The starting design is a nanobody of 113 residues for which the modelling finds no reliable placement on its target, a bacterial type II toxin-antitoxin system mRNA interferase toxin of the RelE/StbE family. All structures and changes in binding described here are computed, not measured.

Target sequence: MREVIITSSFKKDYKRLKRSARYNMDELQKVVEQLSISILPLAQKYRDHSLTGNLNYCRECHIRPDWLFIYRLDENDLVLVRTGSHSDLSNLQNG

Starting binder: EVQLVESGGGVVQPGGSLRLSCVASRILSPFSYMAWYRQTPGNQRDWLATITFRGITAYADSVKGRFTVSRDNAKNTVYLQMNSLRPEDTALYYCRDSLLDYWGQGTLVTVSS

Here is the predicted structure of the unmutated complex.
């Protein structure tokens, strides 16, 4: 099992999405739970993959086609990095 | 601040059953899981069972089929149902939240005739 670490950026993203009421936050919570107890690989529908550049060591999956979840995964920790639409997260590559 | 309080320990005969409770002082994060551990004197804490906010469970091989973890989110409580207890289950039992770096005080279980 992994310790769950919630970043300040993820908290802000989560609150933004929850306030919008366009997102079923249970869908994100389900993926976080799977990753925290080491159920891998994620189902293919999530299109889980590694990131590069500014987000080196991070992975990205798709909760929905335009709902991204960015996380870092190691042996002991699950770090919740960012979540949101492609538009919400477009600045991450510029660092 | 979240505080965890274990209860329900006691003395029981081999083959008996106990139900442990872990009460949290505040609503737990939907991103956290609760885990049960046990410890005998002079040994490290052994992981037993885990339950996520949505109710996904996992068990150590030593307790599969005998122990069941469950939760009641309305009461901020996690339970450990222990059946078919053996003398080697005698230990101090702890619950732990995945977001906290501390242990509860524990509840003692003694299995003896």
């Amino acid at each position: 099992m992994r310790e769950v670490i919630i970043t300040s950026s993820f908290k802000k993203d989560y609150k933004r999405l929850k306030r919008s009421a366009r997102y079923n936050m249970d869908e994100l919570q389900k993926v976080v739970e799977q990753l925290s107890i080491s159920i891998l690989p994620l189902a293919q529908k999530y299109r889980d993959h590694s990131l590069t550049g500014n987000l080196n060591y991070c992975r990205e999956c798709h909760i929905r086609p335009d709902w991204l979840f960015i996380y870092r995964l190691d042996e002991n920790d699950l770090v919740l990095v960012r979540t949101g639409s492609h538009s919400d997260l477009s600045n991450l590559q510029n660092g | 601040e979240v505080q965890l309080v274990e209860s329900g320990g006691g003395v029981v005969q081999p083959g008996g059953s106990l139900r442990l409770s872990c009460v949290a002082s505040r609503i737990l994060s939907p991103f956290s899981y609760m885990a049960w551990y046990r410890q005998t004197p002079g040994n490290q804490r052994d992981w037993l069972a885990t339950i996520t906010f949505r109710g996904i469970t996992a068990y150590a091989d030593s307790v599969k089929g005998r122990f069941t973890v469950s939760r009641d989110n309305a009461k901020n409580t996690v339970y450990l149902q222990m059946n078919s207890l053996r003398p080697e289950d005698t230990a101090l039992y702890y619950c732990r939240d995945s977001l906290l770096d501390y242990w509860g005080q524990g509840t003692l279980v003694t299995v003896s005739s």

Residues are numbered sequentially along each chain, not by an antibody scheme. Every swap is made in the binder, and each mutant is compared with the parent sequence, meaning the best design so far.

## Mutant 1: Y33L+I56L

Suppose Y33L+I56L is introduced into the binder. What happens to its binding?

Prediction: It likely improves, and both swaps are kept. The binder now takes up a defined position, with L33 in CDR1 against the target's V4 and S36, and L56 in CDR2 against the target's E33 and I37. Leucine may fit these partly nonpolar surfaces better than a bulky tyrosine or a beta-branched isoleucine, though neither swap can be credited alone.

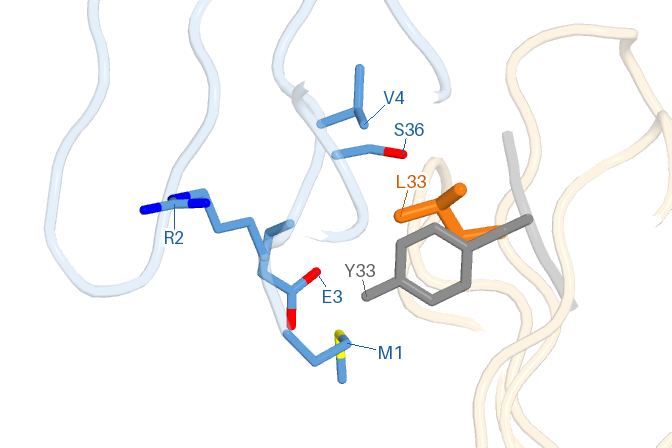
Y33L, with the old side chain in gray, the new one in orange, and target residues including M1, V4 and S36 in blue. Each close-up shows one of several predicted models, with close polar atoms joined by dashes; the description keeps to bonds found in a majority of the models.

## Mutant 2: S98T

Is the S98T mutant a poorer binder than the parent sequence?

Prediction: No, it is expected to bind better, and T98 is carried forward. In CDR3, serine grazes the target's M1, E3 and V4, while threonine grazes only E3. Elsewhere, binder F53 gains a backbone hydrogen bond to target E33, and binder Y37 loses contact with target M1. The added methyl group may shift how the binder sits, but the local contacts do not explain the gain.

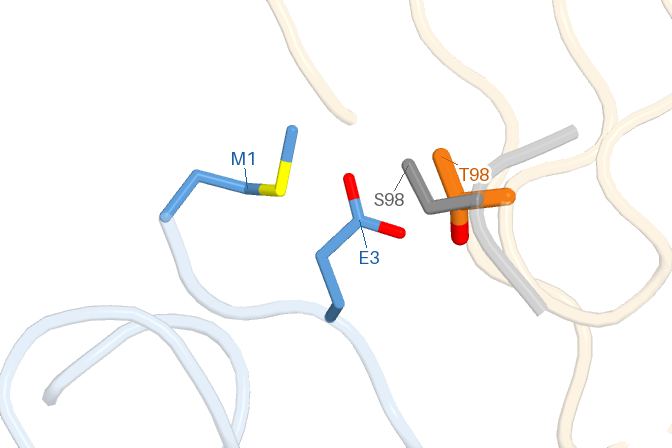
S98T beside target residues M1 and E3.

## Mutant 3: T52N+R54Y

Could you check whether the T52N+R54Y version binds better than the parent sequence?

Prediction: No, it is modelled as a far poorer binder, with no dependable placement. In the parent's CDR2, T52 hydrogen-bonds to target E33 and rests against E33 and I37. Binder R54 forms a salt bridge with target D26 and lies along K30 and E33. Tyrosine cannot supply that positive charge, and asparagine changes the shape and reach of the polar group, so either swap could be responsible.

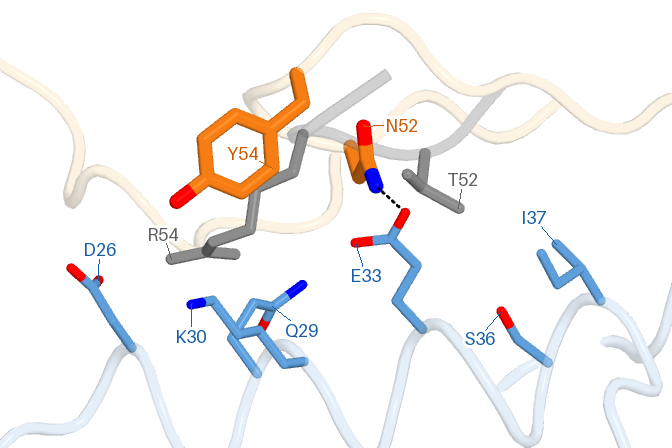
T52N+R54Y with target residues including D26, K30, E33 and I37.

## Mutant 4: F53R

What happens to binding if F53R is introduced?

Prediction: It probably weakens greatly, and the binder no longer settles in one place. The only steady contact of F53, in CDR2, is a backbone hydrogen bond to target E33, which arginine could in principle also make. The contacts therefore leave the loss unexplained, although the ring may help shape the loop.

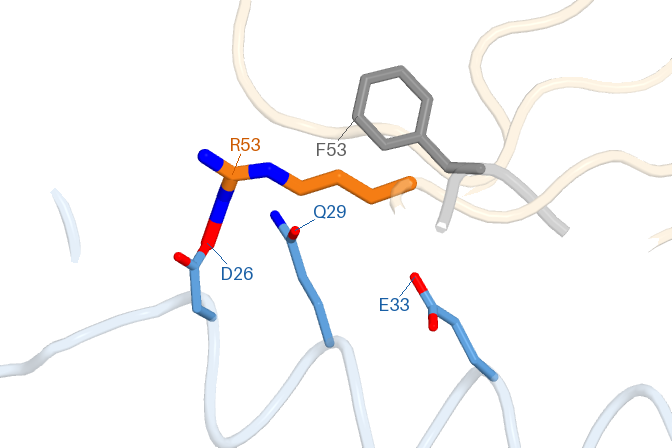
F53R near target residues D26, Q29 and E33.

## Mutant 5: F31W+T98F

Is F31W+T98F a poorer binder than the parent sequence?

Prediction: Yes, its computed binding is far poorer. F31 in CDR1 sits among the target's I6, Y14, Q29, V32 and L80, and tryptophan keeps these neighbours while adding F10 and L28. Binder F98 leans on target M1 where threonine grazes E3, and binder P30 gains a backbone hydrogen bond to target Q29. The extra contacts do not account for the result, though the larger rings may crowd the interface.

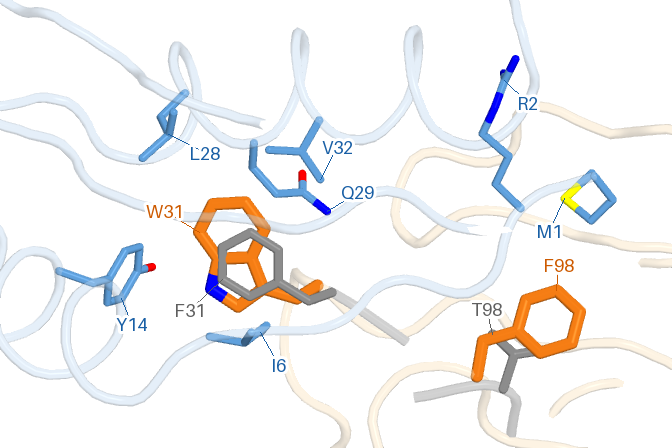
F31W+T98F with target residues including M1, I6, Y14, L28 and V32.

## Mutant 6: P30V+D101N

Can you tell me whether P30V+D101N binds better than the parent sequence?

Prediction: Yes, it is the better binder in the model, and both swaps are kept. Valine at position 30 in CDR1 rests on target Q29, as proline does. Position 101 in CDR3 has no lasting contact with the target before or after. The contacts offer no explanation, but a freer CDR1 backbone or the removal of a negative charge might help.

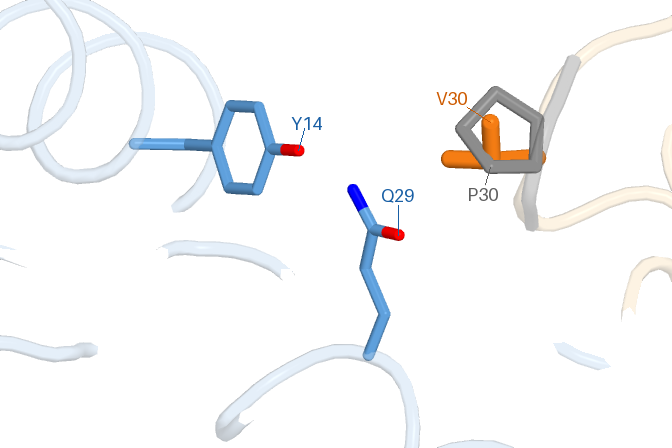
P30V beside target residues Y14 and Q29.

## Mutant 7: T52I+F53L

Suppose the binder receives T52I+F53L. How does its binding change?

Prediction: It likely weakens sharply, and no clear binding position emerges. Isoleucine is branched like threonine but lacks the hydroxyl with which T52 can hydrogen-bond to target E33. Leucine removes the ring of F53, whose backbone bonds to the same glutamate. Together they plausibly loosen the hold of CDR2 on E33.

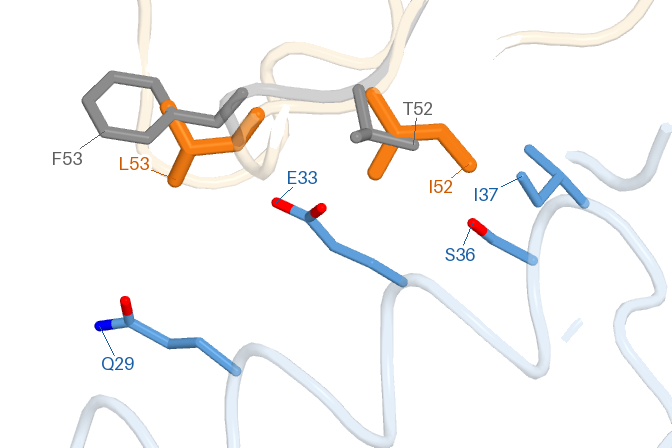
T52I+F53L laid onto the earlier design's pose, with target residues Q29, E33, S36 and I37.

## Mutant 8: L33P+R54L

Does L33P+R54L bind the target more poorly than the parent sequence?

Prediction: Yes, it is expected to bind far more poorly, and its placement is uncertain. The parent's L33 covers the target's M1, V4 and S36, while R54 makes its salt bridge with target D26 and a hydrogen bond to Q29. A leucine side chain at 54 can form neither bond, and proline at 33 may distort the backbone as well as cover less surface.

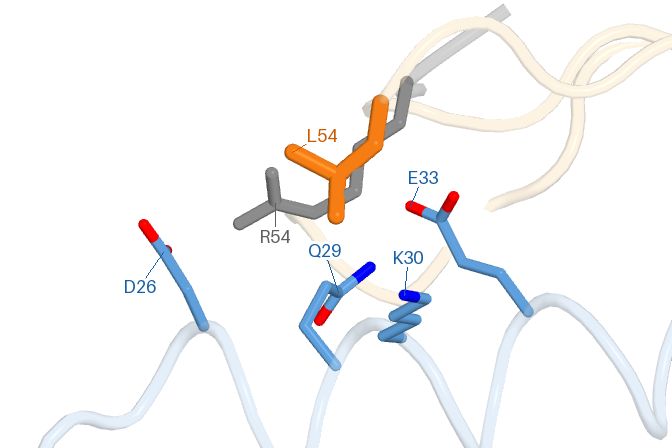
R54L with target residues D26, Q29, K30 and E33.

## Mutant 9: F31L

Could you help me judge whether F31L binds better than the parent sequence?

Prediction: No, its modelled binding is much poorer, with no settled position. The parent's F31 fills a largely hydrophobic pocket formed by the target's helical residues F10, Y14, Q29 and V32 and strand residues I6 and L80. Leucine is also hydrophobic, so this single swap suggests that the pocket needs the size and flat shape of the phenyl ring.

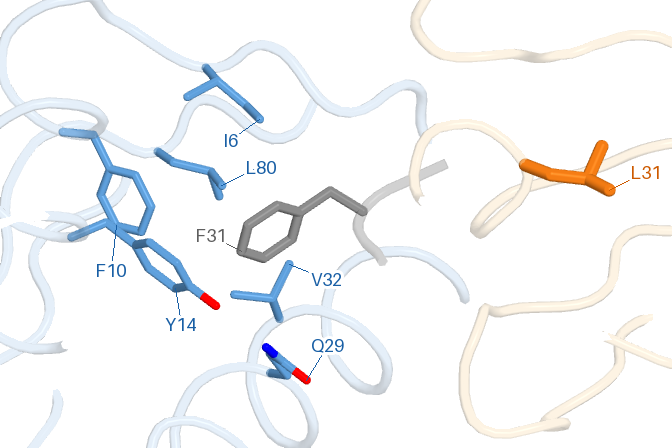
F31L laid onto the earlier design's pose, among target residues I6, F10, Y14, Q29, V32 and L80.

## Mutant 10: R54K+L99K

If R54K+L99K is introduced, what happens to binding?

Prediction: It probably weakens, so the parent sequence stays. K54 keeps the salt bridge with target D26 and the backbone bond to E33, but loses the hydrogen bond to Q29 and the contact with K30. In CDR3, L99 sits against the target's V4 and I6, which lysine only brushes, perhaps because its charge suits them poorly.

Binder R96 also loses its salt bridge with target E3. A new backbone bond from binder V30 to target Q29, and new contacts from binder A35 and T98 to target M1, apparently do not compensate.

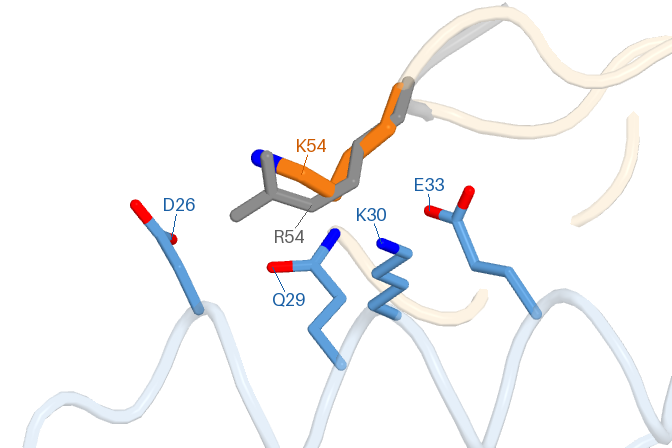
R54K with target residues D26, Q29, K30 and E33.

## Mutant 11: T52N+A58M

Is the T52N+A58M mutant a poorer binder than the parent sequence?

Prediction: Yes, it is computed to be far poorer and cannot be placed reliably. Asparagine may be unable to reproduce the hydrogen bond from T52 to target E33. A58 in CDR2 only just reaches target I37, and the space there may be too small for methionine. T52N also appears in mutant 3, but is not isolated in either case.

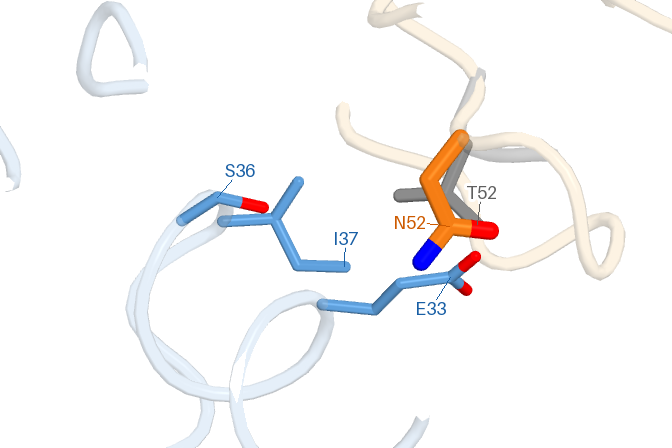
T52N laid onto the earlier design's pose, with target residues E33, S36 and I37.

## Mutant 12: F31Y

Would you check whether the F31Y version binds better than the parent sequence?

Prediction: No, it is expected to bind far worse, and it loses its defined position. Tyrosine adds just a hydroxyl to the ring enclosed by the target's I6, F10, Y14, Q29, V32 and L80. That group probably finds too little room, or is buried without a hydrogen-bonding partner.

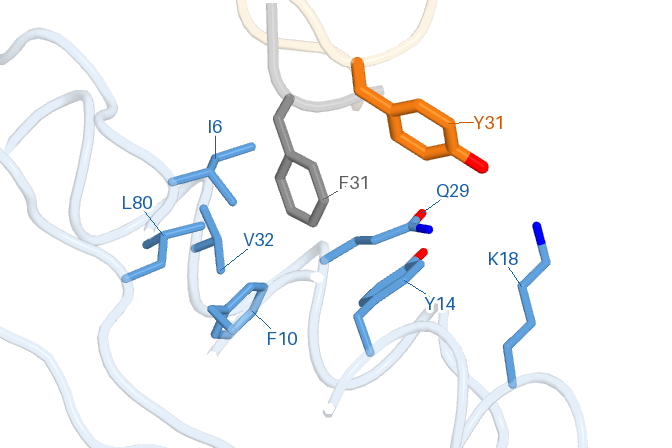
F31Y laid onto the earlier design's pose, among target residues including I6, F10, Y14, V32 and L80.

## Mutant 13: L33E+L56I

Suppose L33E+L56I is made in the binder. What becomes of its binding?

Prediction: It likely falls steeply, with no convincing placement. Glutamate puts a charge where L33 meets the target's M1, V4 and S36, a mostly nonpolar patch. L56I restores the starting residue where leucine lies against target E33 and I37. The result agrees with mutant 1, but again does not separate the two positions.

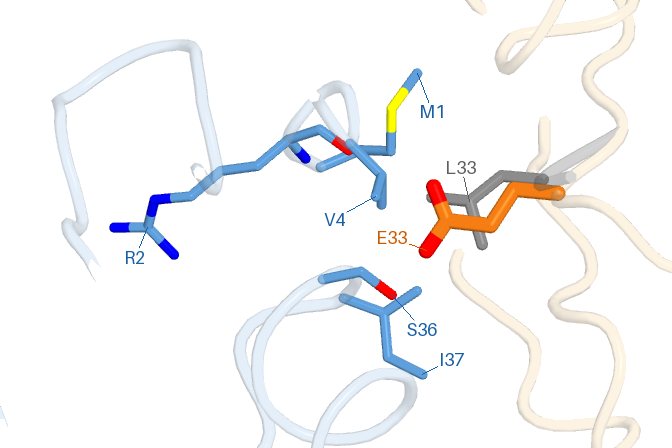
L33E laid onto the earlier design's pose, with target residues including M1, V4 and S36.

## Mutant 14: F31Y+L99I

Is F31Y+L99I a poorer binder of the target than the parent sequence?

Prediction: Yes, far poorer in the model, which finds no firm position for it. F31Y alone is enough for such a loss, presumably by disturbing the pocket around the ring. This mutant therefore says little about whether isoleucine can replace L99 against the target's V4 and I6.

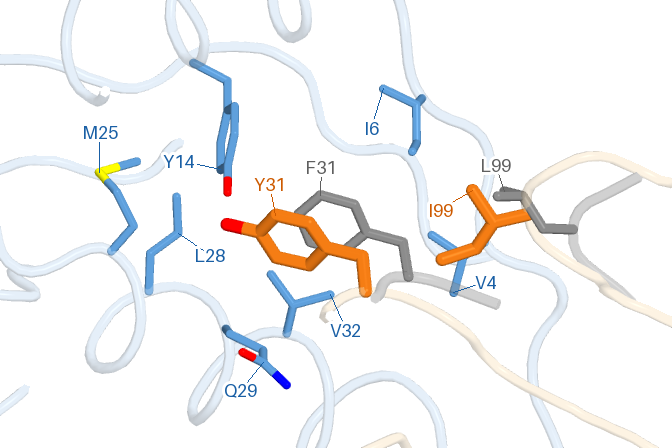
F31Y+L99I with target residues including V4, I6, Y14, Q29 and V32.

## Mutant 15: F53R+R96Q

Can you check whether F53R+R96Q is a better binder than the parent sequence?

Prediction: No, its computed binding is much poorer, and its position is unresolved. F53R, at the residue whose backbone bonds to target E33, is already damaging alone in mutant 4. Glutamine also removes the charge that pairs R96 in CDR3 with target E3, though that cost cannot be separated here.

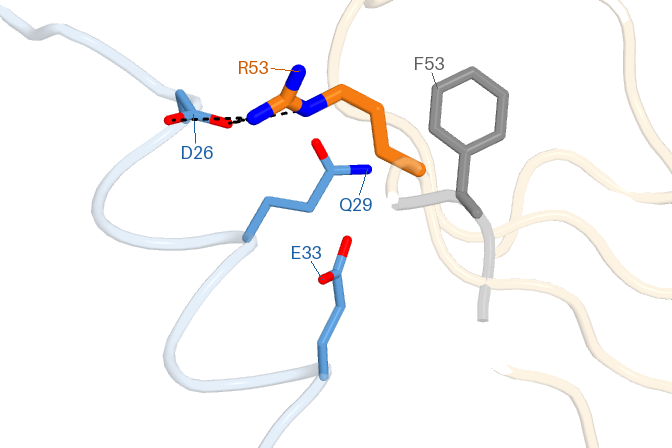
F53R beside target residues D26, Q29 and E33.

## Mutant 16: S29N+L100Y

What happens to binding if the binder carries S29N+L100Y?

Prediction: It likely improves, and both swaps are kept. Neither position 29 in CDR1 nor position 100 in CDR3 touches the target consistently, before or after. The contacts do not explain the gain, which may come indirectly through loop shape.

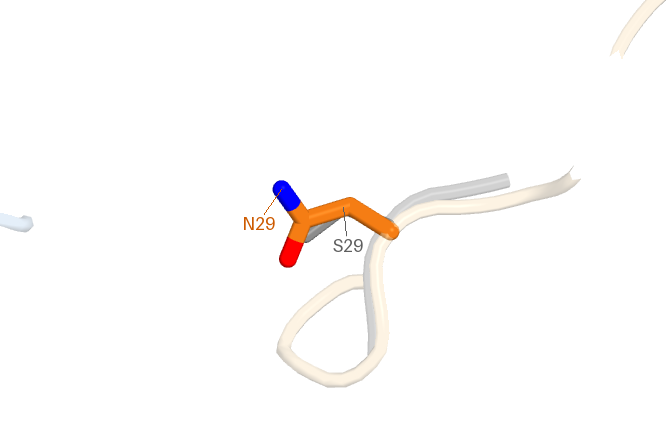
S29N, with no target residue close enough to be drawn.

## What this target wants from a binder

The best design overall is mutant 16, which carries S29N+P30V+Y33L+I56L+S98T+L100Y+D101N. It is predicted to bind far better than the starting design, with moderate confidence in the modelled interface.

Final binder: EVQLVESGGGVVQPGGSLRLSCVASRILNVFSLMAWYRQTPGNQRDWLATITFRGLTAYADSVKGRFTVSRDNAKNTVYLQMNSLRPEDTALYYCRDTLYNYWGQGTLVTVSS

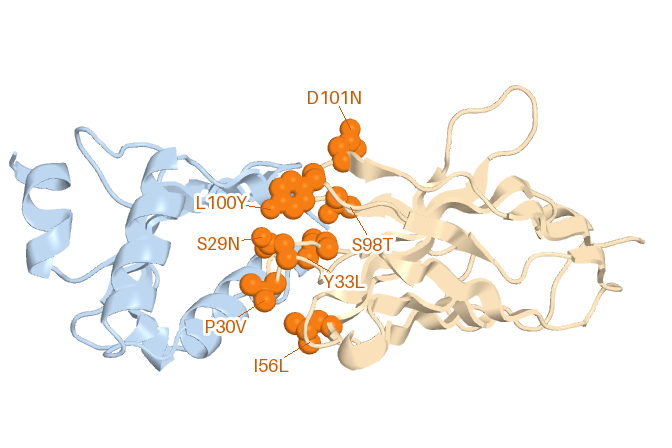
The whole final complex, with the target in pale blue, the binder in pale orange, and side chains that differ from the start as orange spheres.

The predictions favor phenylalanine at binder position 31, in the pocket lined by the target's I6, F10, Y14, Q29, V32 and L80. They also favor leucines on nearby surfaces: L33 on target V4 and S36, L56 on E33, Q34 and I39, and L99 on V4 and I6. The binder's W47, T50 and A58 extend this packing over target M1 and I37.

The favored polar contacts centre on target E33, which takes hydrogen bonds from binder T52 and the backbone of F53 and R54. Two binder arginines add salt bridges, R54 with target D26 and R96 with target E3.

The clearest swaps to avoid, each predicted to be harmful alone, are F31L, F31Y and F53R. With less certainty, because the swaps come in pairs, the predictions also disfavor tryptophan at 31, replacing T52 or R54, proline at 33, and charged side chains at 33 or 99. More contact is not always better, and several predicted gains come from loop positions that touch the target little or not at all.